# Mutating a minibinder against RlpA

The binder covers a surface of RlpA, a probable bacterial endolytic peptidoglycan transglycosylase, that is built largely from loops and short stretches of strand. On one side, aromatic residues and a leucine lie beside an arginine. On the other, a glycine-rich loop carries a phenylalanine, with further arginines nearby.

Target sequence: MPRLSAVLLASVVTASACGASALETRTGRASYYSDALAGRSTASGEPYDPGELTAATRDLPFDTRVRVTRVDTGESVVVRVNDRGPFGDRRRIIDLSRAAAERLHMIREGVIEVRVEILAED

Starting binder, 83 residues: QTLEDRVAALFDGYNERARERGLEPVGLSEMQYLLQSDANLSPEDVAALIERAEPIIRNARREGEEDHAEFIERVREELRALQ

The two are predicted to dock like this:
Amino acid sequence: MPRLSAVLLASVVTASACGASALETRTGRASYYSDALAGRSTASGEPYDPGELTAATRDLPFDTRVRVTRVDTGESVVVRVNDRGPFGDRRRIIDLSRAAAERLHMIREGVIEVRVEILAED
Amino acid sequence: QTLEDRVAALFDGYNERARERGLEPVGLSEMQYLLQSDANLSPEDVAALIERAEPIIRNARREGEEDHAEFIERVREELRALQ
């Protein structure tokens, strides 16, 4: 019985040339839109729909998907960026649609601490 | 015409020009922060709205976004004209 493990060792030079999606994580505060804004145009030109999972950020491209995690509970929701802001309070890094805020159980608190993870495109 | 509607019109006008010039538009999140919807707005609350514009202007200038800062200054000027 020949026992020969001839593993041809191909020299694989793995040059780390991939600047692939270093998952960026931001921390700060989140709030959510007033229902009074329903139907008004967002910065992307889309109307604000309180029932969609959407958000505002200062600098992420529109249609970027992010995972928002509530720090004290670990609950999370994935939202699509379709708006710009918030600009006034630098510690507020994202504003959420009503639906996203409901999923994080933050309606009563109004403002929560979050982590925001930028998700890679397919 | 409510104050909210007048400010919204200023935002819409700016975003139309920003699209034409390739500048970054402004969003509803900023309008909500400035107006603080449901803050029991009265004519006397205009001073409070003006104060909320200041950090927006400072942050925009800190980040080199002069067109954004100038826009919010014009919103502030419109609010002052109501006093």

The binder's second helix forms the center of the interface, where Leu28, Ser29, Glu30, Gln32 and Tyr33 all meet the target. Around it, binder Asp5, Glu24 and Glu63 form salt bridges with target Arg40, Arg84 and Arg90, respectively. Binder Pro25 rests against target Ala43 and Phe62, and binder His68 against target Phe87.

All structures and outcomes here come from computed predictions of the interface, and no affinity has been measured. Each candidate is made by mutating the incumbent, the best binder so far, and its mutations are kept only if it outperforms that incumbent.

## Leu28→Val/Tyr33→Val/Asn59→Ser

Leu28 nestles among target Arg40, Ser41, Thr42 and Tyr48, and its backbone hydrogen-bonds to target Asp83. Binder Tyr33 lies against target Gly88, while Asn59, in helix 3, only grazes target Phe87 and Arg90.

The predicted effect is negative, and the candidate has no reliable binding pose. All three side chains shrink, which may leave gaps at the interface, but no single mutation can be blamed.

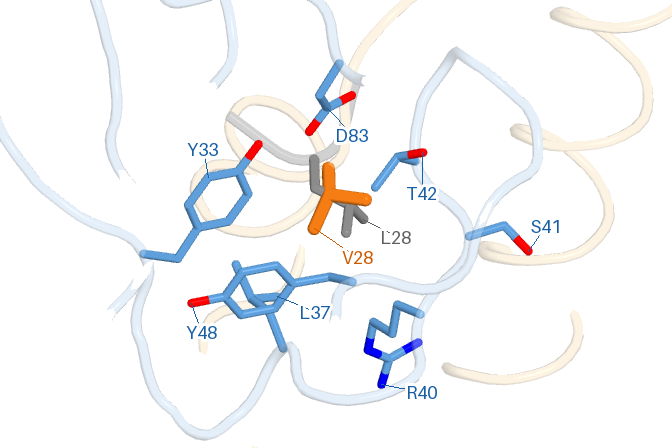
Leu28→Val near target Arg40, Ser41, Thr42 and Tyr48, with the old side chain gray, the new one orange and target residues blue. These views use one predicted model apiece and draw its polar contacts as dashes; the text follows the consensus of the predictions, so the two can differ.

## Gln32→Leu

Gln32 hydrogen-bonds to the backbone of target Tyr32 and Ser34 while packing against target Tyr33 and Leu37.

Leucine has a negative predicted effect, with no dependable placement of the binder. It is similar in size but lacks the amide, so it probably leaves those backbone groups without a partner.

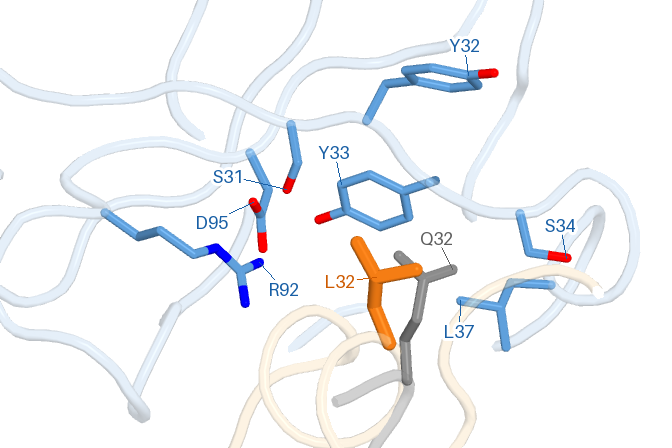
Gln32→Leu beside target Tyr32, Tyr33, Ser34 and Leu37.

## Glu4→Tyr

Glu4, in helix 1, brushes target Leu37 and Arg40.

The predicted effect is neutral, so the incumbent stays. Tyrosine merely skims the same residues and target Ala36. Target Arg40 trades its salt bridge with binder Asp5 for one with Asp12 and gains contact with Met31, while binder Ser29 loses a backbone hydrogen bond to target Asp83. These shifts appear to balance.

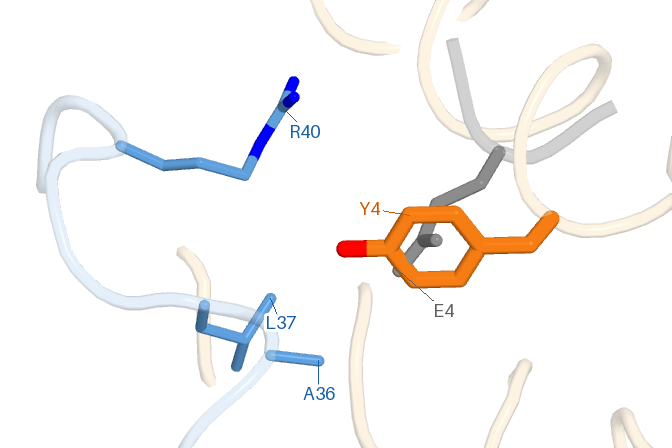
Glu4→Tyr with target Ala36, Leu37 and Arg40.

## Gly27→Lys

Gly27 sits in the loop just before helix 2, in faint contact with target Ala43, Asp83 and Arg84.

Here the predicted effect is negative, and the complex cannot be modelled with confidence. A long, positive side chain may be hard to accommodate so near the target's arginine, or the loop may need a backbone conformation that favors glycine.

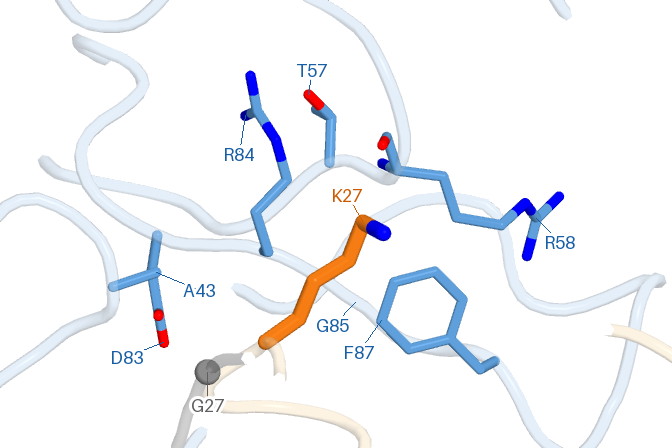
Gly27→Lys, overlaid on the incumbent's pose, with target Ala43, Asp83 and Arg84.

## Gly27→Thr

The same glycine, at the edge of target Ala43, Asp83 and Arg84, now becomes a small, uncharged residue.

Threonine also gives a negative predicted effect and an uncertain pose. Charge alone therefore cannot explain both results. Limited room or a need for glycine's backbone freedom would fit either one.

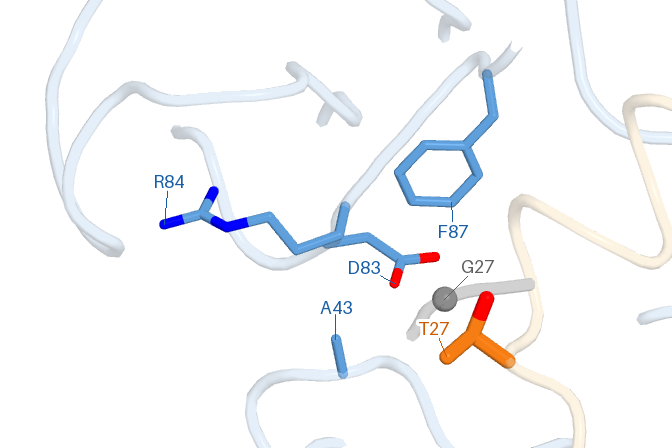
Gly27→Thr near target Ala43, Asp83, Arg84 and Phe87.

## Leu34→Phe

Leu34 belongs to helix 2 but makes no persistent contact with the target.

The predicted effect is negligible, and leucine is retained. Phenylalanine does not engage the target either, which suggests that the position tolerates a larger hydrophobic group without profiting from it.

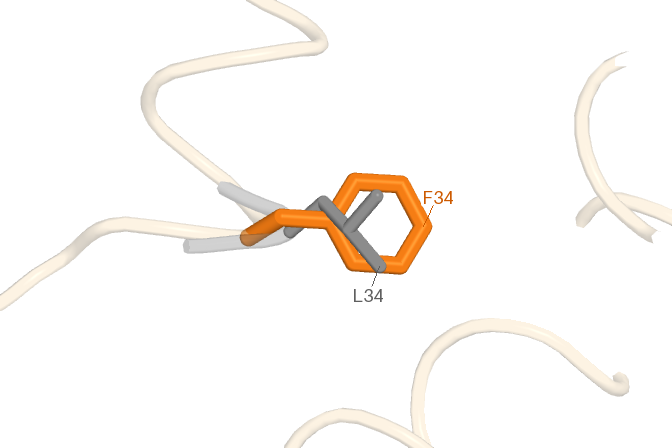
Leu34→Phe, with no target residue close enough to draw.

## Gln32→Ser

Serine offers a short polar replacement for the glutamine that bonds to the backbone of target Tyr32 and Ser34.

The predicted effect is negative, and no trustworthy pose emerges. Serine can form hydrogen bonds but probably cannot reach these partners. Together with the leucine result, this suggests that the position needs both length and polarity.

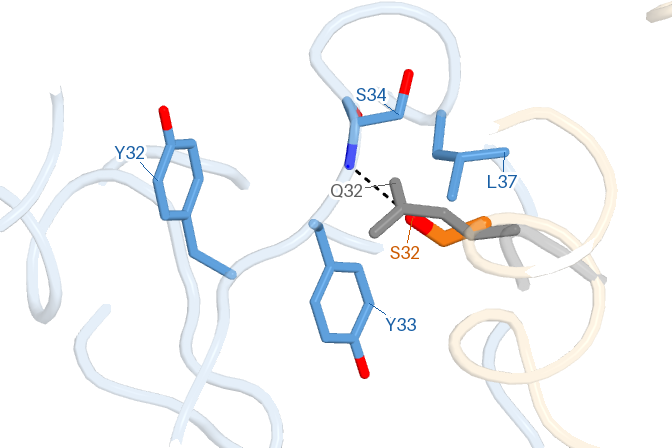
Gln32→Ser with target Tyr32, Tyr33, Ser34 and Leu37.

## Ile56→Phe

Ile56, in helix 3, lightly touches target Phe87 and Gly88.

The predicted effect is roughly neutral, and the mutation is not kept. The candidate's pose is uncertain, however, so there is no telling whether the new ring meets the target's phenylalanine.

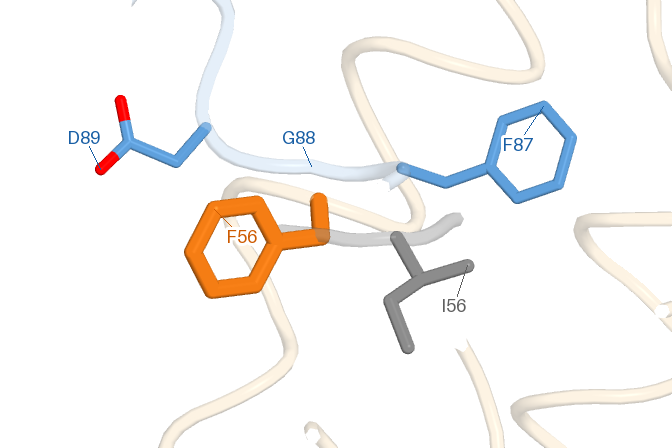
Ile56→Phe near target Phe87, Gly88 and Asp89.

## Leu28→Asp

This candidate changes only the leucine that fills the space between target Arg40, Ser41, Thr42 and Tyr48.

Its predicted effect is negative, with no convincing pose. Aspartate gives up hydrophobic surface and puts a charge near target Asp83. Even with an arginine nearby, the site seems to call for leucine's shape and nonpolar packing.

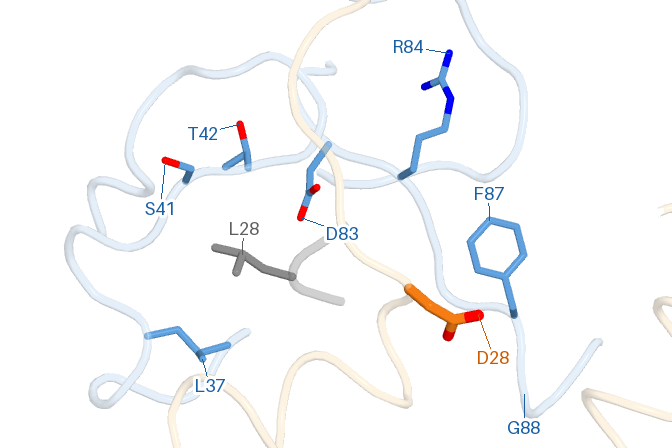
Leu28→Asp, overlaid on the incumbent's pose, with target Leu37, Ser41, Thr42 and Asp83.

## Gly27→Val/Leu28→His/Gln32→Thr

Three positions change together: the glycine near target Asp83 and Arg84, the leucine against target Thr42 and Tyr48, and the glutamine bonded to the target backbone.

The combined predicted effect is negative, and the binder's placement is again unresolved. Each position has already proved sensitive on its own, so any or all of these mutations could be responsible.

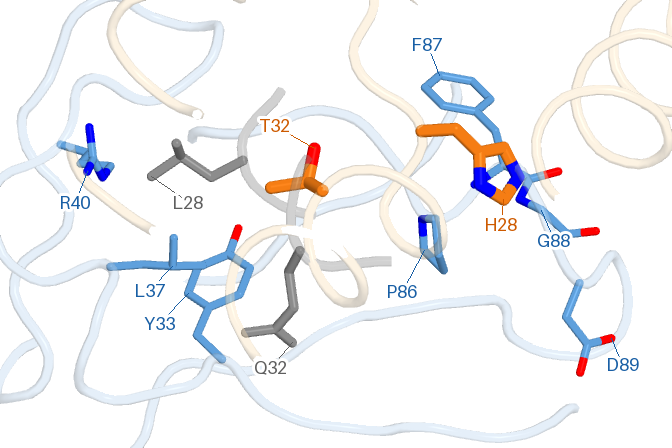
Leu28→His and Gln32→Thr, overlaid on the incumbent's pose, with target Tyr33, Leu37, Arg40 and Phe87.

## Ile72→Phe

Ile72 lies in helix 4 and has no lasting contact with the target.

The predicted effect is positive, and this candidate becomes the incumbent. Phe72 makes no steady contact either, but the interface shifts. Binder Ser29 now packs against target Pro86, though it loses its backbone bond to target Asp83, and binder Glu30 hydrogen-bonds to the backbone of target Phe87 and Gly88. The larger side chain may adjust packing within the binder and so change how helix 2 meets the target's loop.

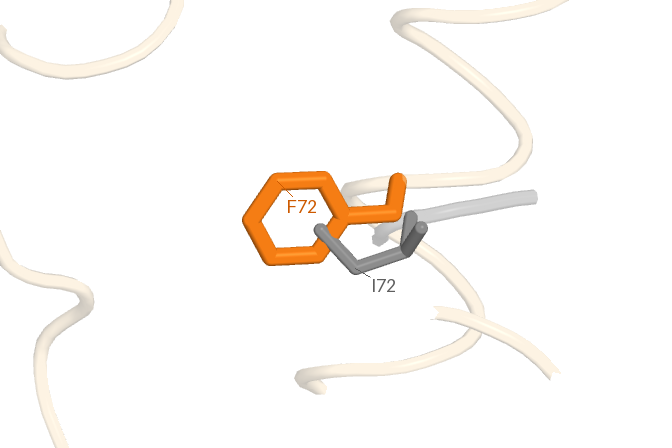
Ile72→Phe, with no target residue within drawing range.

## Glu30→Asp

In the new incumbent, Glu30 packs against target Pro86 and Phe87 and bonds to the backbone of Phe87 and Gly88.

Shortening it has a positive predicted effect, so Asp30 is carried forward with Phe72. Aspartate keeps the same contacts. Binder Tyr33 gains a hydrogen bond to the backbone of target Gly88, and binder Asn59 and Ala60 settle against target Arg90 and Phe87, respectively. The shorter side chain plausibly draws the loop closer, outweighing the loss of the Asp5 bridge to target Arg40 and of Leu28's contact with target Tyr48.

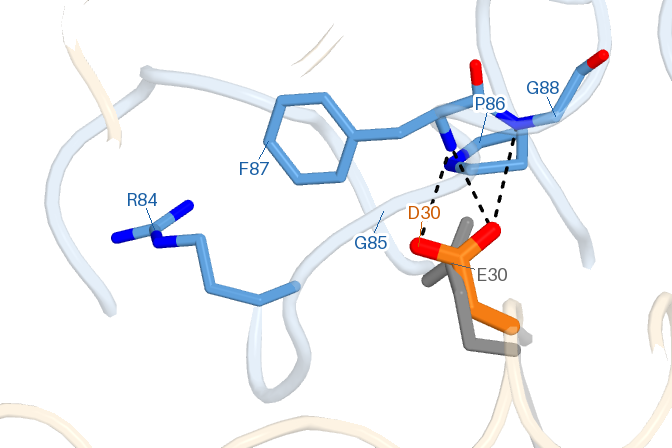
Glu30→Asp beside target Pro86, Phe87 and Gly88.

## Leu35→Ile/Pro55→Glu/Glu63→Asp

Leu35 is in a loop with no regular target contact. In helix 3, Pro55 grazes target Phe87 and Gly88, while Glu63 now packs against target Arg58 and Phe87 and forms a salt bridge with that arginine.

The predicted effect is strongly positive, and all three mutations enter the incumbent. Asp63 pairs with target Arg90, and Glu55 packs against target Gly88 despite the like charge of target Asp89 nearby. Ile35 still makes no steady contact. Binder Asp5, Pro25 and Leu28 regain target Arg40, Phe62 and Tyr48, respectively, while binder Tyr33 loses target Gly88 and Ala60 loses Phe87. Replacing proline may regularize helix 3, and the new salt bridge may seat it better, but the contributions cannot be separated.

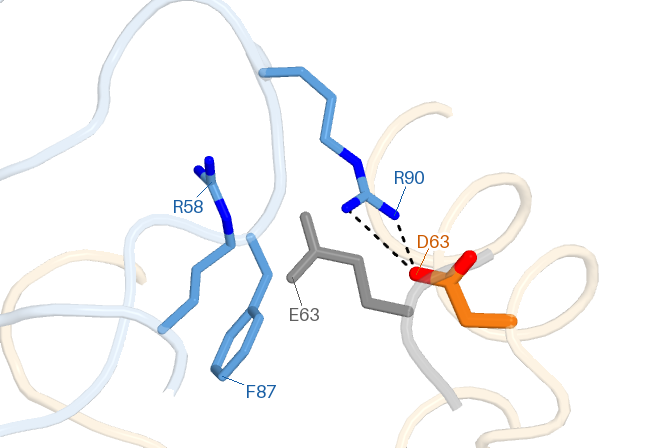
Glu63→Asp with target Arg58, Phe87 and Arg90.

## Glu4→Ile/Met31→Leu/Ile56→Leu

Glu4 makes glancing contact with target Arg40, as does Met31 with target Leu37 and Arg40. Ile56 now packs against target Phe87.

This set has a strongly negative predicted effect. Ile4 packs against target Arg40 and Leu31 against target Leu37, but Leu56 leaves Phe87 and only brushes Gly88. Binder Pro25, Asp30 and Glu55 also lose their packing on target Phe62, Pro86 and Gly88, respectively. A looser hold on the Phe87 loop may outweigh the gains, although no mutation is isolated.

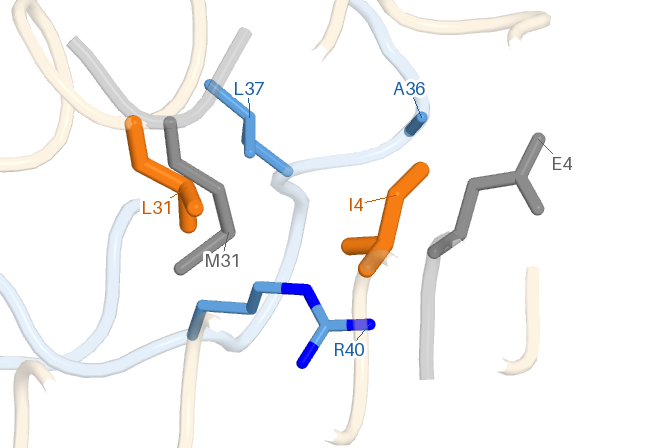
Glu4→Ile and Met31→Leu near target Ala36, Leu37 and Arg40.

## Phe11→Tyr

Phe11, in helix 1, has no stable contact with the target.

Adding a hydroxyl gives a large negative predicted effect. Tyr11 does form a hydrogen bond to the backbone of target Ser41, and binder Ser29 and Ile35 gain contacts with target Arg84 and Leu37. However, binder Pro25 leaves target Phe62, Ser29 stops packing on target Gly85, and target Arg40 switches from binder Asp5 to Asp12. The new bond may come at the cost of displacing the binder from a better fit.

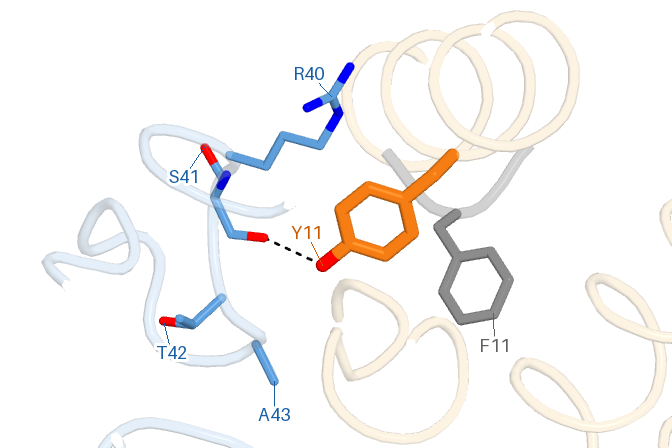
Phe11→Tyr beside target Arg40, Ser41, Thr42 and Ala43.

## His68→Gln

His68, in helix 4, rests against target Phe87.

The predicted effect is strongly negative. Glutamine still packs there, and binder Asp30, Ala60 and Arg62 gain contacts along the same target loop, while Leu28 loses target Tyr48. These changes do not readily explain so large a drop. A flat ring may simply support Phe87 better than a flexible amide does.

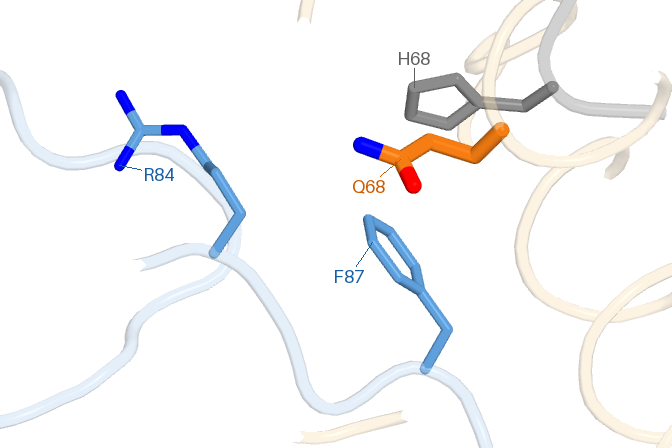
His68→Gln with target Arg84 and Phe87.

## Ala8→Gly/Phe11→Tyr/His68→Gln

Ala8, in helix 1, just reaches target Arg40. Phe11 has no steady partner on the target, and His68 lies against target Phe87.

Once more the predicted effect is strongly negative. The Gly8 backbone bonds to target Arg40, Tyr11 bonds to the backbone of target Ser41, and Gln68 stays on Phe87. As with Tyr11 alone, target Arg40 switches to binder Asp12 and Pro25 leaves target Phe62. Binder Leu28 also loses target Ser41. Tyr11 and Gln68 are each unfavorable alone, and neither Gly8 nor the added hydrogen bonds rescue them.

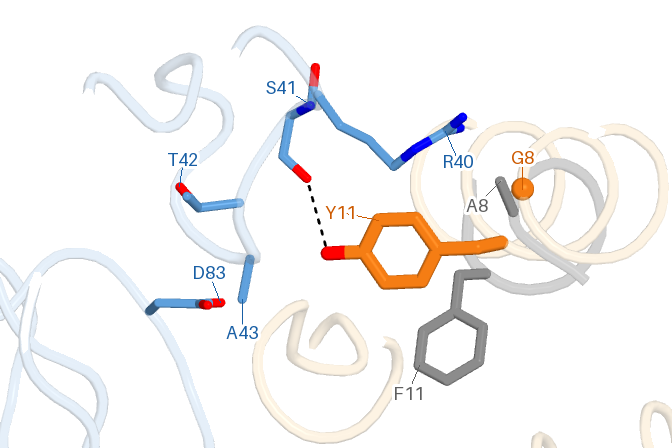
Phe11→Tyr and Ala8→Gly near target Arg40, Ser41 and Thr42.

## What the target wants from a binder

The best design carries Glu30→Asp/Leu35→Ile/Pro55→Glu/Glu63→Asp/Ile72→Phe. Its interface is modelled with confidence, and the predicted effect relative to the start is strongly positive.

Final sequence: QTLEDRVAALFDGYNERARERGLEPVGLSDMQYLIQSDANLSPEDVAALIERAEEIIRNARRDGEEDHAEFFERVREELRALQ

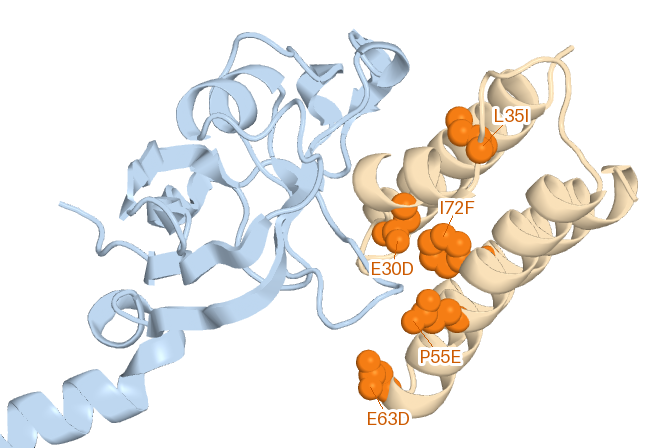
The final complex, with the target pale blue, the binder pale orange and side chains that differ from the start shown as orange spheres.

At the center, the predictions favor glycine at binder position 27, a leucine at 28 to pack among target Leu37, Arg40, Ser41, Thr42 and Tyr48, and a glutamine at 32 to reach the backbone of target Tyr32 and Ser34. Binder Ser29, never varied, hydrogen-bonds to target Asp95.

Around target Phe87, they favor a short carboxylate at binder position 30 for the loop backbone and a histidine at 68 for the ring. Binder Ile56 adds packing and Asn59 adds hydrogen bonds to the backbone. Phenylalanine at 72 appears to help from within the binder.

At the rim, binder Asp5, Glu24 and Asp63 meet target Arg40, Arg84 and Arg90, while Pro25 covers target Ala43 and Phe62. Asp63, Glu55 and Ile35 are supported only as a group, and like charges remain close between binder Glu55 and target Asp89, and between binder Arg62 and target Arg90.

The predictions argue against adding a side chain at 27, a negative charge at 28, a short or nonpolar residue at 32, tyrosine at 11 or glutamine at 68. They also give little reason to pursue an extra peripheral contact if it disturbs the fit elsewhere.